A helical minibinder against the strand face of DamX

The surface covered by this binder is a patch on DamX, a cell division protein from Pseudomonas fluorescens. Strands form the middle of the patch, and helices and loops border it. It is chemically mixed: an exposed tryptophan and a proline offer flat, greasy surface, while an arginine and several lysines bring positive charge. The binder is a small helical protein of 88 residues, and it meets the patch mainly through its second and third helices.

Target sequence: MTVAKAAGGSWYAGQPTGNYVVQILGTSSESAAQNFVKEQGGEYRYFKKVLNGKPLYVITYGNFANRDAAVSAIKALPAKVQAGKPWPRTVASVQQELATTR

Starting binder sequence: SLLYALERIVRSAIESGNFSVLNFFGAVRGYVFRLIDRTKSERLRRRYERLAELVQNVIDEYVGVDEFKSAEELRRAARRLRRIFERQ

Predicted starting complex, target first:
Amino acid sequence: MTVAKAAGGSWYAGQPTGNYVVQILGTSSESAAQNFVKEQGGEYRYFKKVLNGKPLYVITYGNFANRDAAVSAIKALPAKVQAGKPWPRTVASVQQELATTR
Amino acid sequence: SLLYALERIVRSAIESGNFSVLNFFGAVRGYVFRLIDRTKSERLRRRYERLAELVQNVIDEYVGVDEFKSAEELRRAARRLRRIFERQ
Repeated sequence: MTVAKAAGGSWYAGQPTGNYVVQILGTSSESAAQNFVKEQGGEYRYFKKVLNGKPLYVITYGNFANRDAAVSAIKALPAKVQAGKPWPRTVASVQQELATTR
Repeated sequence: SLLYALERIVRSAIESGNFSVLNFFGAVRGYVFRLIDRTKSERLRRRYERLAELVQNVIDEYVGVDEFKSAEELRRAARRLRRIFERQ
């Protein structure tokens, strides 16, 4: 299987459903999400979901085998990022949101 | 309990005049997150994780909003969260 980066979620579809990612923030601006990921680098990604007919871009950090690893990773994030109150969520839950196109 | 925690968070925000969307929803998520951390039941953990997802749907409607416009708007958001908590 070829690993391809694509906006809107293909990376998340390829990850173990029981893994965790850290949800960082959401924005209505795709350019803001792209800039964030570009500036922060390699472990940040974003996906698109649709809420009430409008796009929302959700930025996540990492890919963790269990919840404790994700929680520990939050504590190591820069203070500016922690101020947005990031939280761990399963890859399965992201996949469910991606399947919902409202 | 979830309902008592929510009431305390609402009361604190209104009494302090702190209508920050981030602070309010951050406190609510923080409480749910602590429930997930503390439970030893896999079944209950999955229910709390699903609860956190439902809470996030409410939060997502406030993207780009820094503060609630009024105490009434904050109370309206709290009522939506209360309904979610009562169903779970």

Every structure and every binding result described here was computed by a model; none was measured at the bench.

In the starting model, helix 2 of the binder lay across one side of the patch. Its Leu22 sat on the target's Lys85, Arg29 reached Lys85 and Trp87, Phe33 covered Arg67 and Pro88, and Asp37 formed a salt bridge with Arg67. Helix 3 supplied Glu49, hydrogen-bonded to the target's Tyr20; Ala52 and Gln56, both at Trp87; Glu53, beside Ser93; and Asp60, paired with Lys49. Past the end of that helix, Val63 nestled against Gly26, Thr27 and Leu56. Substitutions were then tried in turn, each on the running best, and a substitution was carried forward only when it improved the prediction.

The first round tested Arg29Asn in helix 2 of the binder. Arg29 hydrogen-bonded to the backbone of the target's Lys85 and lay along the ring of Trp87. With asparagine there, the substitution was predicted to diminish binding by a large margin, and the starting design remained the running best. The model could not place Asn29 with any confidence. The likely reason is length: asparagine is much shorter than arginine and may not reach what arginine reached.

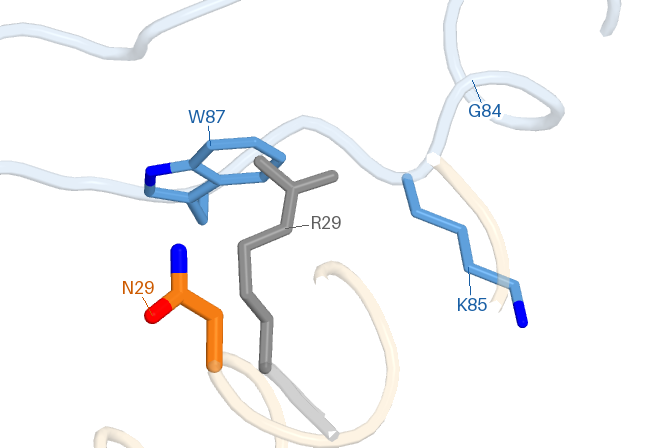
Arg29Asn in close-up, with the old side chain gray, the new one orange and the target's Gly84, Lys85 and Trp87 blue. Throughout, dashed lines are the polar contacts of just the one model drawn; the text goes by what most predictions agree on, which may be fewer bonds.

Next came Asn23Gly, also in helix 2 but near the edge of the contact area. Asn23 had only a marginal contact with the target's Lys85. Predicted affinity was essentially unchanged, and the substitution was not kept. Glycine has no side chain to offer, and the model showed no lasting contact at the position. Since so little was there to lose, a flat result is unsurprising.

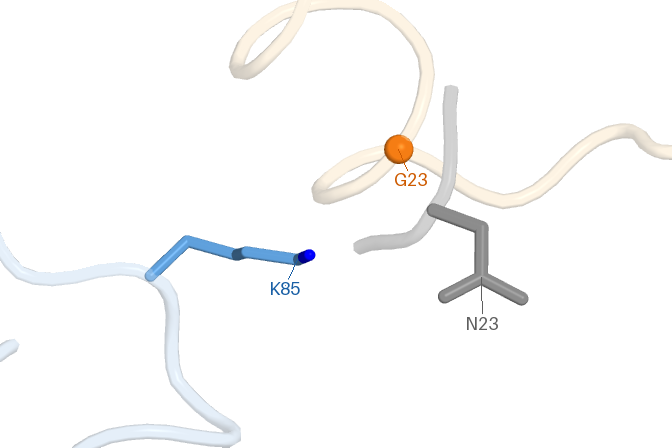
Asn23Gly in close-up, with the target's Lys85.

The following round returned to position 29 with Arg29Met. As before, the arginine being replaced made a hydrogen bond to the backbone of Lys85 and a broad contact with Trp87. This time the modelled interface neither improved nor deteriorated to any real degree, and Arg29 stayed. Met29 gave up the hydrogen bond but still rested on Trp87. Methionine is long and nonpolar, so it can plausibly cover an aromatic ring as arginine does; the contact with Trp87 seems to matter more here than the hydrogen bond.

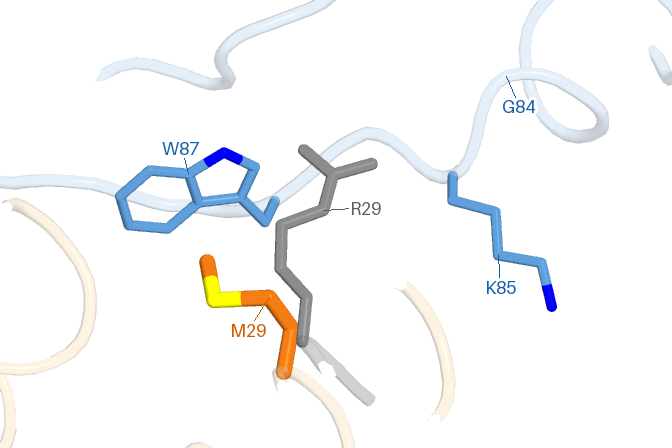
Arg29Met in close-up, with the target's Gly84, Lys85 and Trp87.

Arg75Leu moved to helix 4 of the binder, away from the interface. Arg75 had no steady contact with the target. The prediction came out level with the running best, so arginine was retained. Leu75 made no steady contact either, which fits a position too remote to influence binding directly.

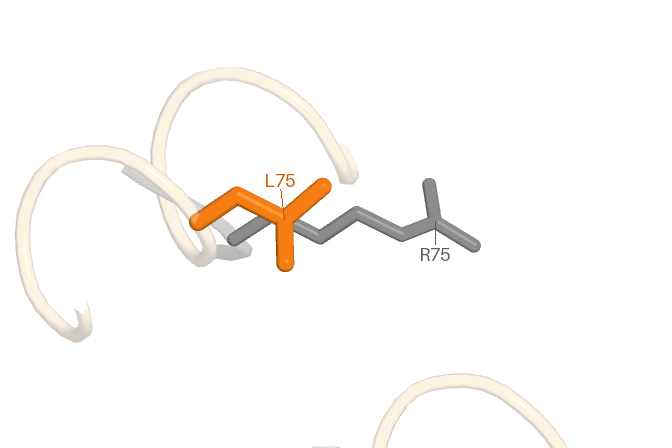
Arg75Leu in close-up, a site with no target residue close enough to be drawn.

In helix 3, Glu53Lys swapped a negative side chain for a positive one. Glu53 sat against the target's Ser93. The substitution was predicted to diminish binding, a plain loss though not among the largest, and Glu53 was kept. Lys53 had no reliable placement in the model. The target's Glu97 lies nearby and might have been expected to welcome a positive charge, so simple charge pairing does not account for the result.

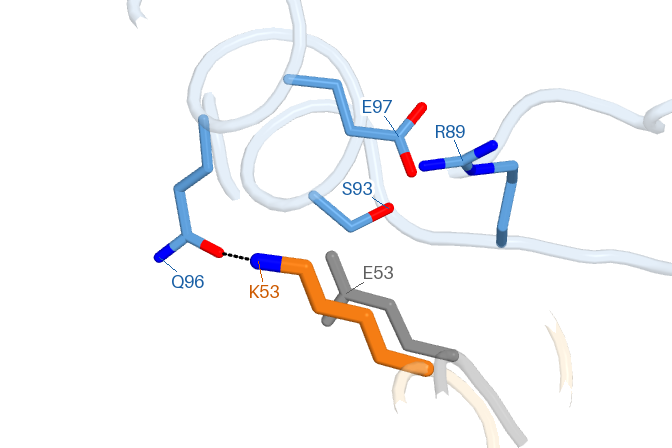
Glu53Lys in close-up, with the target's Arg89, Ser93, Gln96 and Glu97.

The same position was then given a nonpolar residue, Glu53Leu. The glutamate being replaced still had Ser93 as its only listed contact. Predicted affinity was higher, clearly so, and Leu53 was carried forward into the running best. The leucine kept the contact with Ser93 and added one with Trp87. A greasy side chain beside a large aromatic ring is a comfortable pairing, and that probably contributed to the gain.

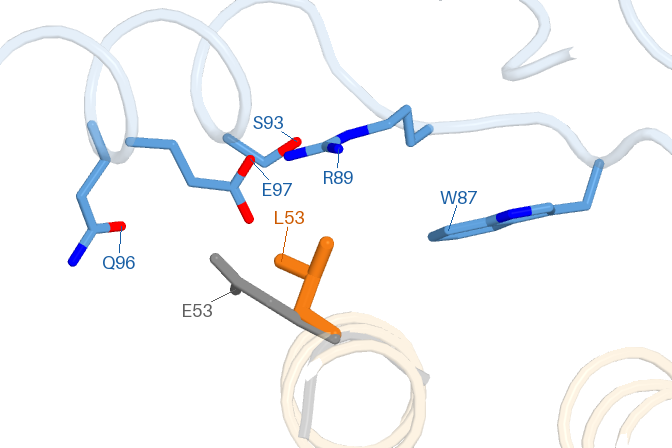
Glu53Leu in close-up, with the target's Trp87, Arg89, Ser93, Gln96 and Glu97.

Leu53Phe asked whether a larger nonpolar group would also suit the site. Leu53 was touching the target's Trp87 and Ser93. The modelled interface deteriorated badly, and leucine stayed. Phe53 lost both of those neighbors and lay against Glu97 instead. Its bulk is the likeliest problem: the space that takes leucine may not take a phenyl ring in the same position.

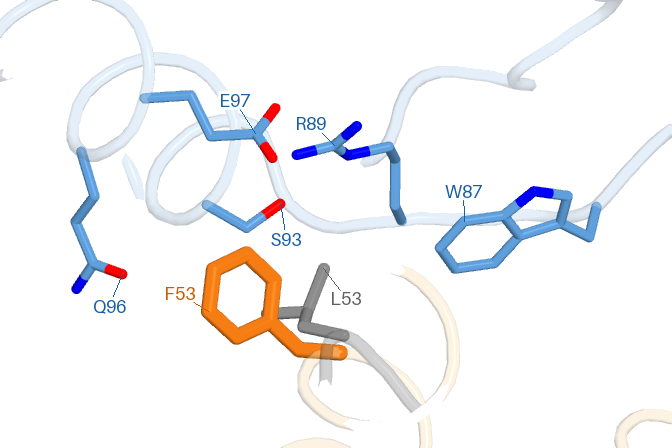
Leu53Phe in close-up, with the target's Trp87, Arg89, Ser93, Gln96 and Glu97.

One turn further along helix 3, Gln56Asn shortened a side chain while keeping its amide. Gln56 both hydrogen-bonded to the target's Trp87 and lay against it. The substitution was predicted to boost binding, and Asn56 joined Leu53 in the running best. Asn56 kept the contact with the tryptophan but not the hydrogen bond. The contacts alone therefore don't explain the gain; a shorter side chain may simply fit more easily beside the ring.

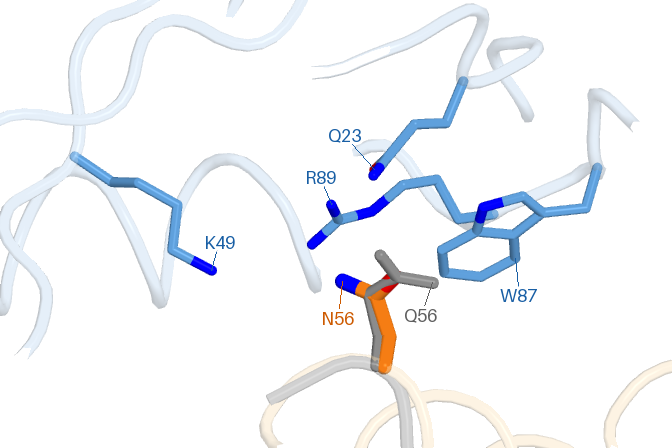
Gln56Asn in close-up, with the target's Gln23, Lys49, Trp87 and Arg89.

Phe33Arg placed a positive charge in the middle of helix 2. In the running best, Phe33 covered the target's Trp87 and Pro88. Predicted affinity was far lower, and phenylalanine was kept. Arg33 formed a hydrogen bond to the backbone of Pro86, but it also came close to the target's Arg67, another positive charge. Elsewhere, the binder's Val32 and Ala52 touched Trp87 while Leu53 lost it. Repulsion between the two arginines, together with the loss of the aromatic contact, is a reasonable explanation.

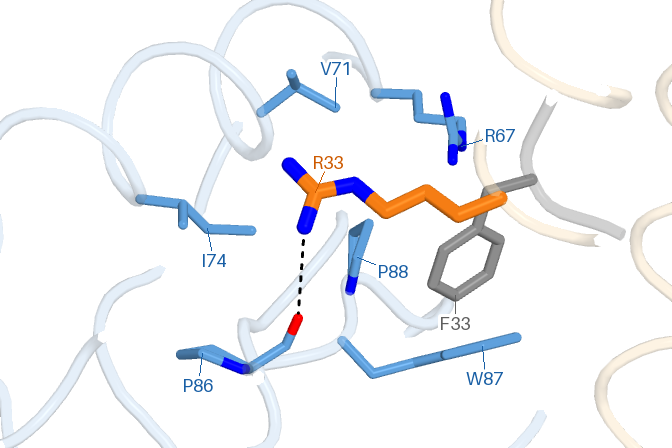
Phe33Arg in close-up, with the target's Arg67, Val71, Ile74, Pro86, Trp87 and Pro88.

Leu53Glu restored the original residue at position 53, now alongside Asn56. Leu53 was by this point in contact with the target's Trp87, Arg89 and Ser93. The outcome was a steep predicted loss, so leucine remained. Glu53 held on to Ser93 alone, while the binder's Phe33 picked up a contact with Arg67. Losing nonpolar cover over Trp87 probably cost more than the nearby charge of Arg89 could return.

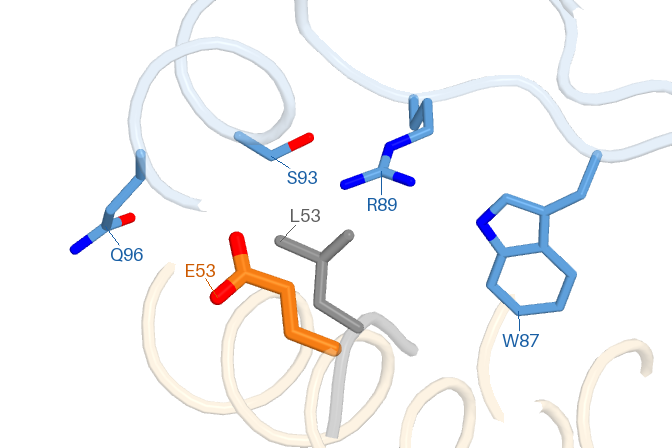
Leu53Glu in close-up, with the target's Trp87, Arg89, Ser93 and Gln96.

Position 29 was revisited with Arg29Glu, which reverses the charge. Arg29 still bonded to the backbone of Lys85 and lay on Trp87. Binding was predicted to be much weaker, and Arg29 was retained. No trustworthy placement emerged for Glu29. The positive charge of Lys85 did not rescue it; a shorter, charged side chain is probably a poor substitute for one that can lie along Trp87.

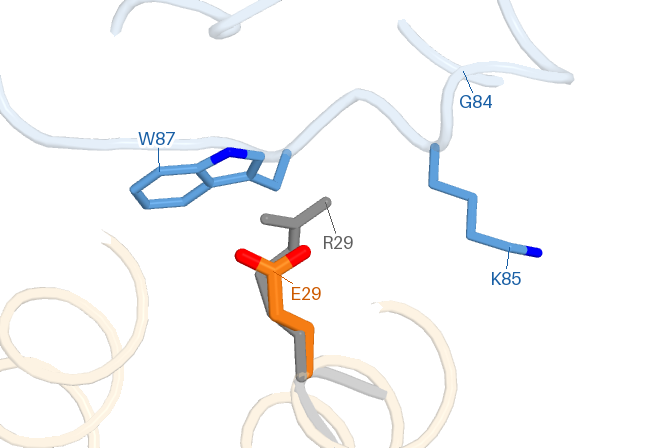
Arg29Glu in close-up, with the variant laid onto the earlier design's pose beside the target's Gly84, Lys85 and Trp87.

Ile36Val then trimmed a nonpolar side chain in helix 2 by one carbon. Ile36 rested on the target's Arg67. The modelled interface improved, and Val36 was carried forward. Val36 kept the same listed contact, so the contacts do not show where the gain came from. A slightly smaller side chain may sit more easily at this spot, but that is only a possibility.

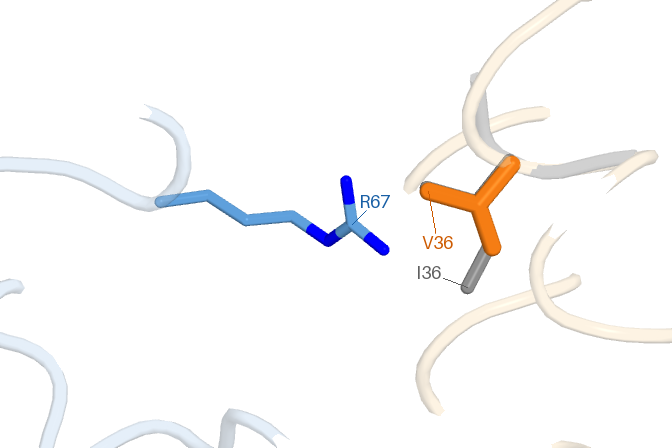
Ile36Val in close-up, with the target's Arg67.

In Glu49Leu, a charged residue of helix 3 gave way to a nonpolar one of similar size. Glu49 hydrogen-bonded to the target's Tyr20, lay against it, and formed a salt bridge with Arg67. This substitution was predicted to diminish binding severely, and the glutamate stayed. The model found no dependable placement for Leu49. Leucine can neither pair with the arginine nor hydrogen-bond to the tyrosine, which probably accounts for much of the loss.

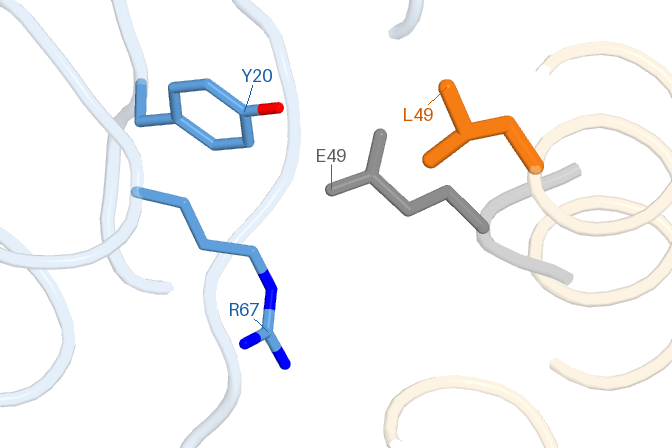
Glu49Leu in close-up, with the target's Tyr20 and Arg67.

Phe33Gln tried a neutral polar residue where arginine had been tried before. Phe33 was in contact with Trp87 and Pro88. Predicted affinity held about steady, and phenylalanine was kept. Gln33 left both of those residues and hydrogen-bonded to Arg67 instead. The new bond may have offset the lost contacts, and glutamine brings no positive charge to repel the target's arginine.

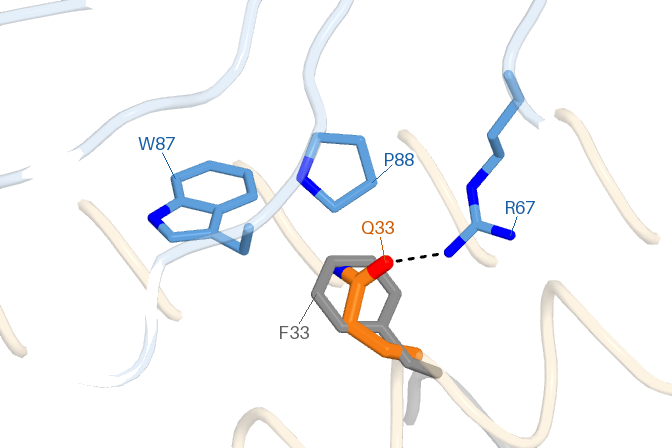
Phe33Gln in close-up, with the target's Arg67, Trp87 and Pro88.

Leu53Arg put a long, positively charged side chain at position 53. Leu53 was touching Trp87, Arg89 and Ser93 on the target. The prediction fell sharply, and leucine stayed in place. Arg53 could not be positioned with confidence. With the target's Arg89 so near, a second positive charge was probably unwelcome, and the compact nonpolar contact was gone.

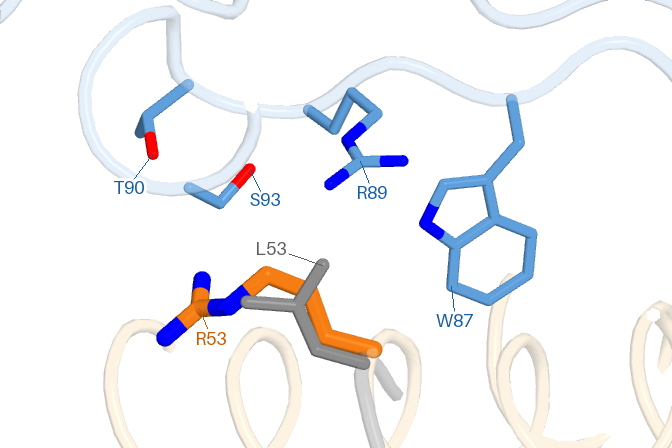
Leu53Arg in close-up, with the target's Trp87, Arg89, Thr90 and Ser93.

Ile59Gln changed a helix 3 residue that had no steady contact with the target. The substitution was predicted to boost binding, and Gln59 was carried forward. It made no steady contact of its own. Nearby, the binder's Asn56 gained a hydrogen bond to the target's Gln23, while Arg29 lost its bond to the backbone of Lys85. These shifts accompany the gain without establishing its cause, which remains unclear.

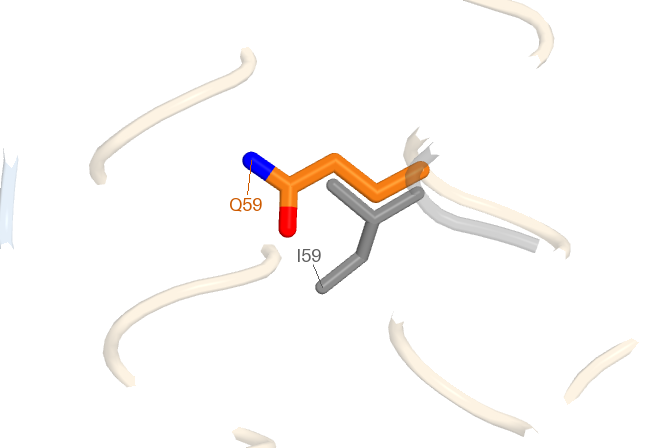
Ile59Gln in close-up, a site with no target residue close enough to be drawn.

The last running best is the overall best. It carries Ile36Val/Glu53Leu/Gln56Asn/Ile59Gln, and its predicted affinity is far higher than that of the starting design, with a confidently modelled interface.

Final binder sequence: SLLYALERIVRSAIESGNFSVLNFFGAVRGYVFRLVDRTKSERLRRRYERLALLVNNVQDEYVGVDEFKSAEELRRAARRLRRIFERQ

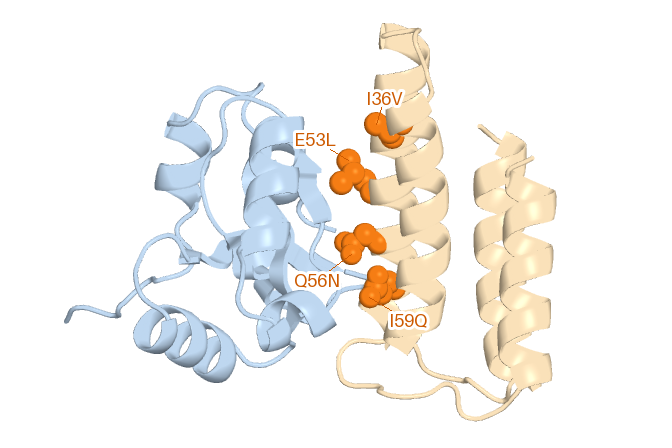
The whole final complex, with the target pale blue, the binder pale orange and the side chains that differ from the start shown as orange spheres.

Taken together, the predictions favor a binder that covers Trp87 with well-sized side chains and answers Arg67 with negative charge. Position 53 wants leucine: glutamate, lysine, arginine and phenylalanine all fared worse there, so both charge and aromatic bulk are best avoided. Position 29 wants a long side chain that can lie on Trp87; arginine and methionine were about equal, while asparagine and glutamate were costly. Position 33 accepts phenylalanine or glutamine, but not arginine beside Arg67. At position 49, glutamate serves both Tyr20 and Arg67, and leucine is a poor replacement.

Smaller side chains were favored at positions 36 and 56, valine over isoleucine and asparagine over glutamine, though the contacts do not fully say why. Glutamine at 59 helped for reasons that remain open. Asp37 and Asp60, paired in the final model with the target's Arg67 and Lys49, were never varied; their charges suit those partners, but their importance is untested. Positions 23 and 75 offered little leverage in the single changes tried.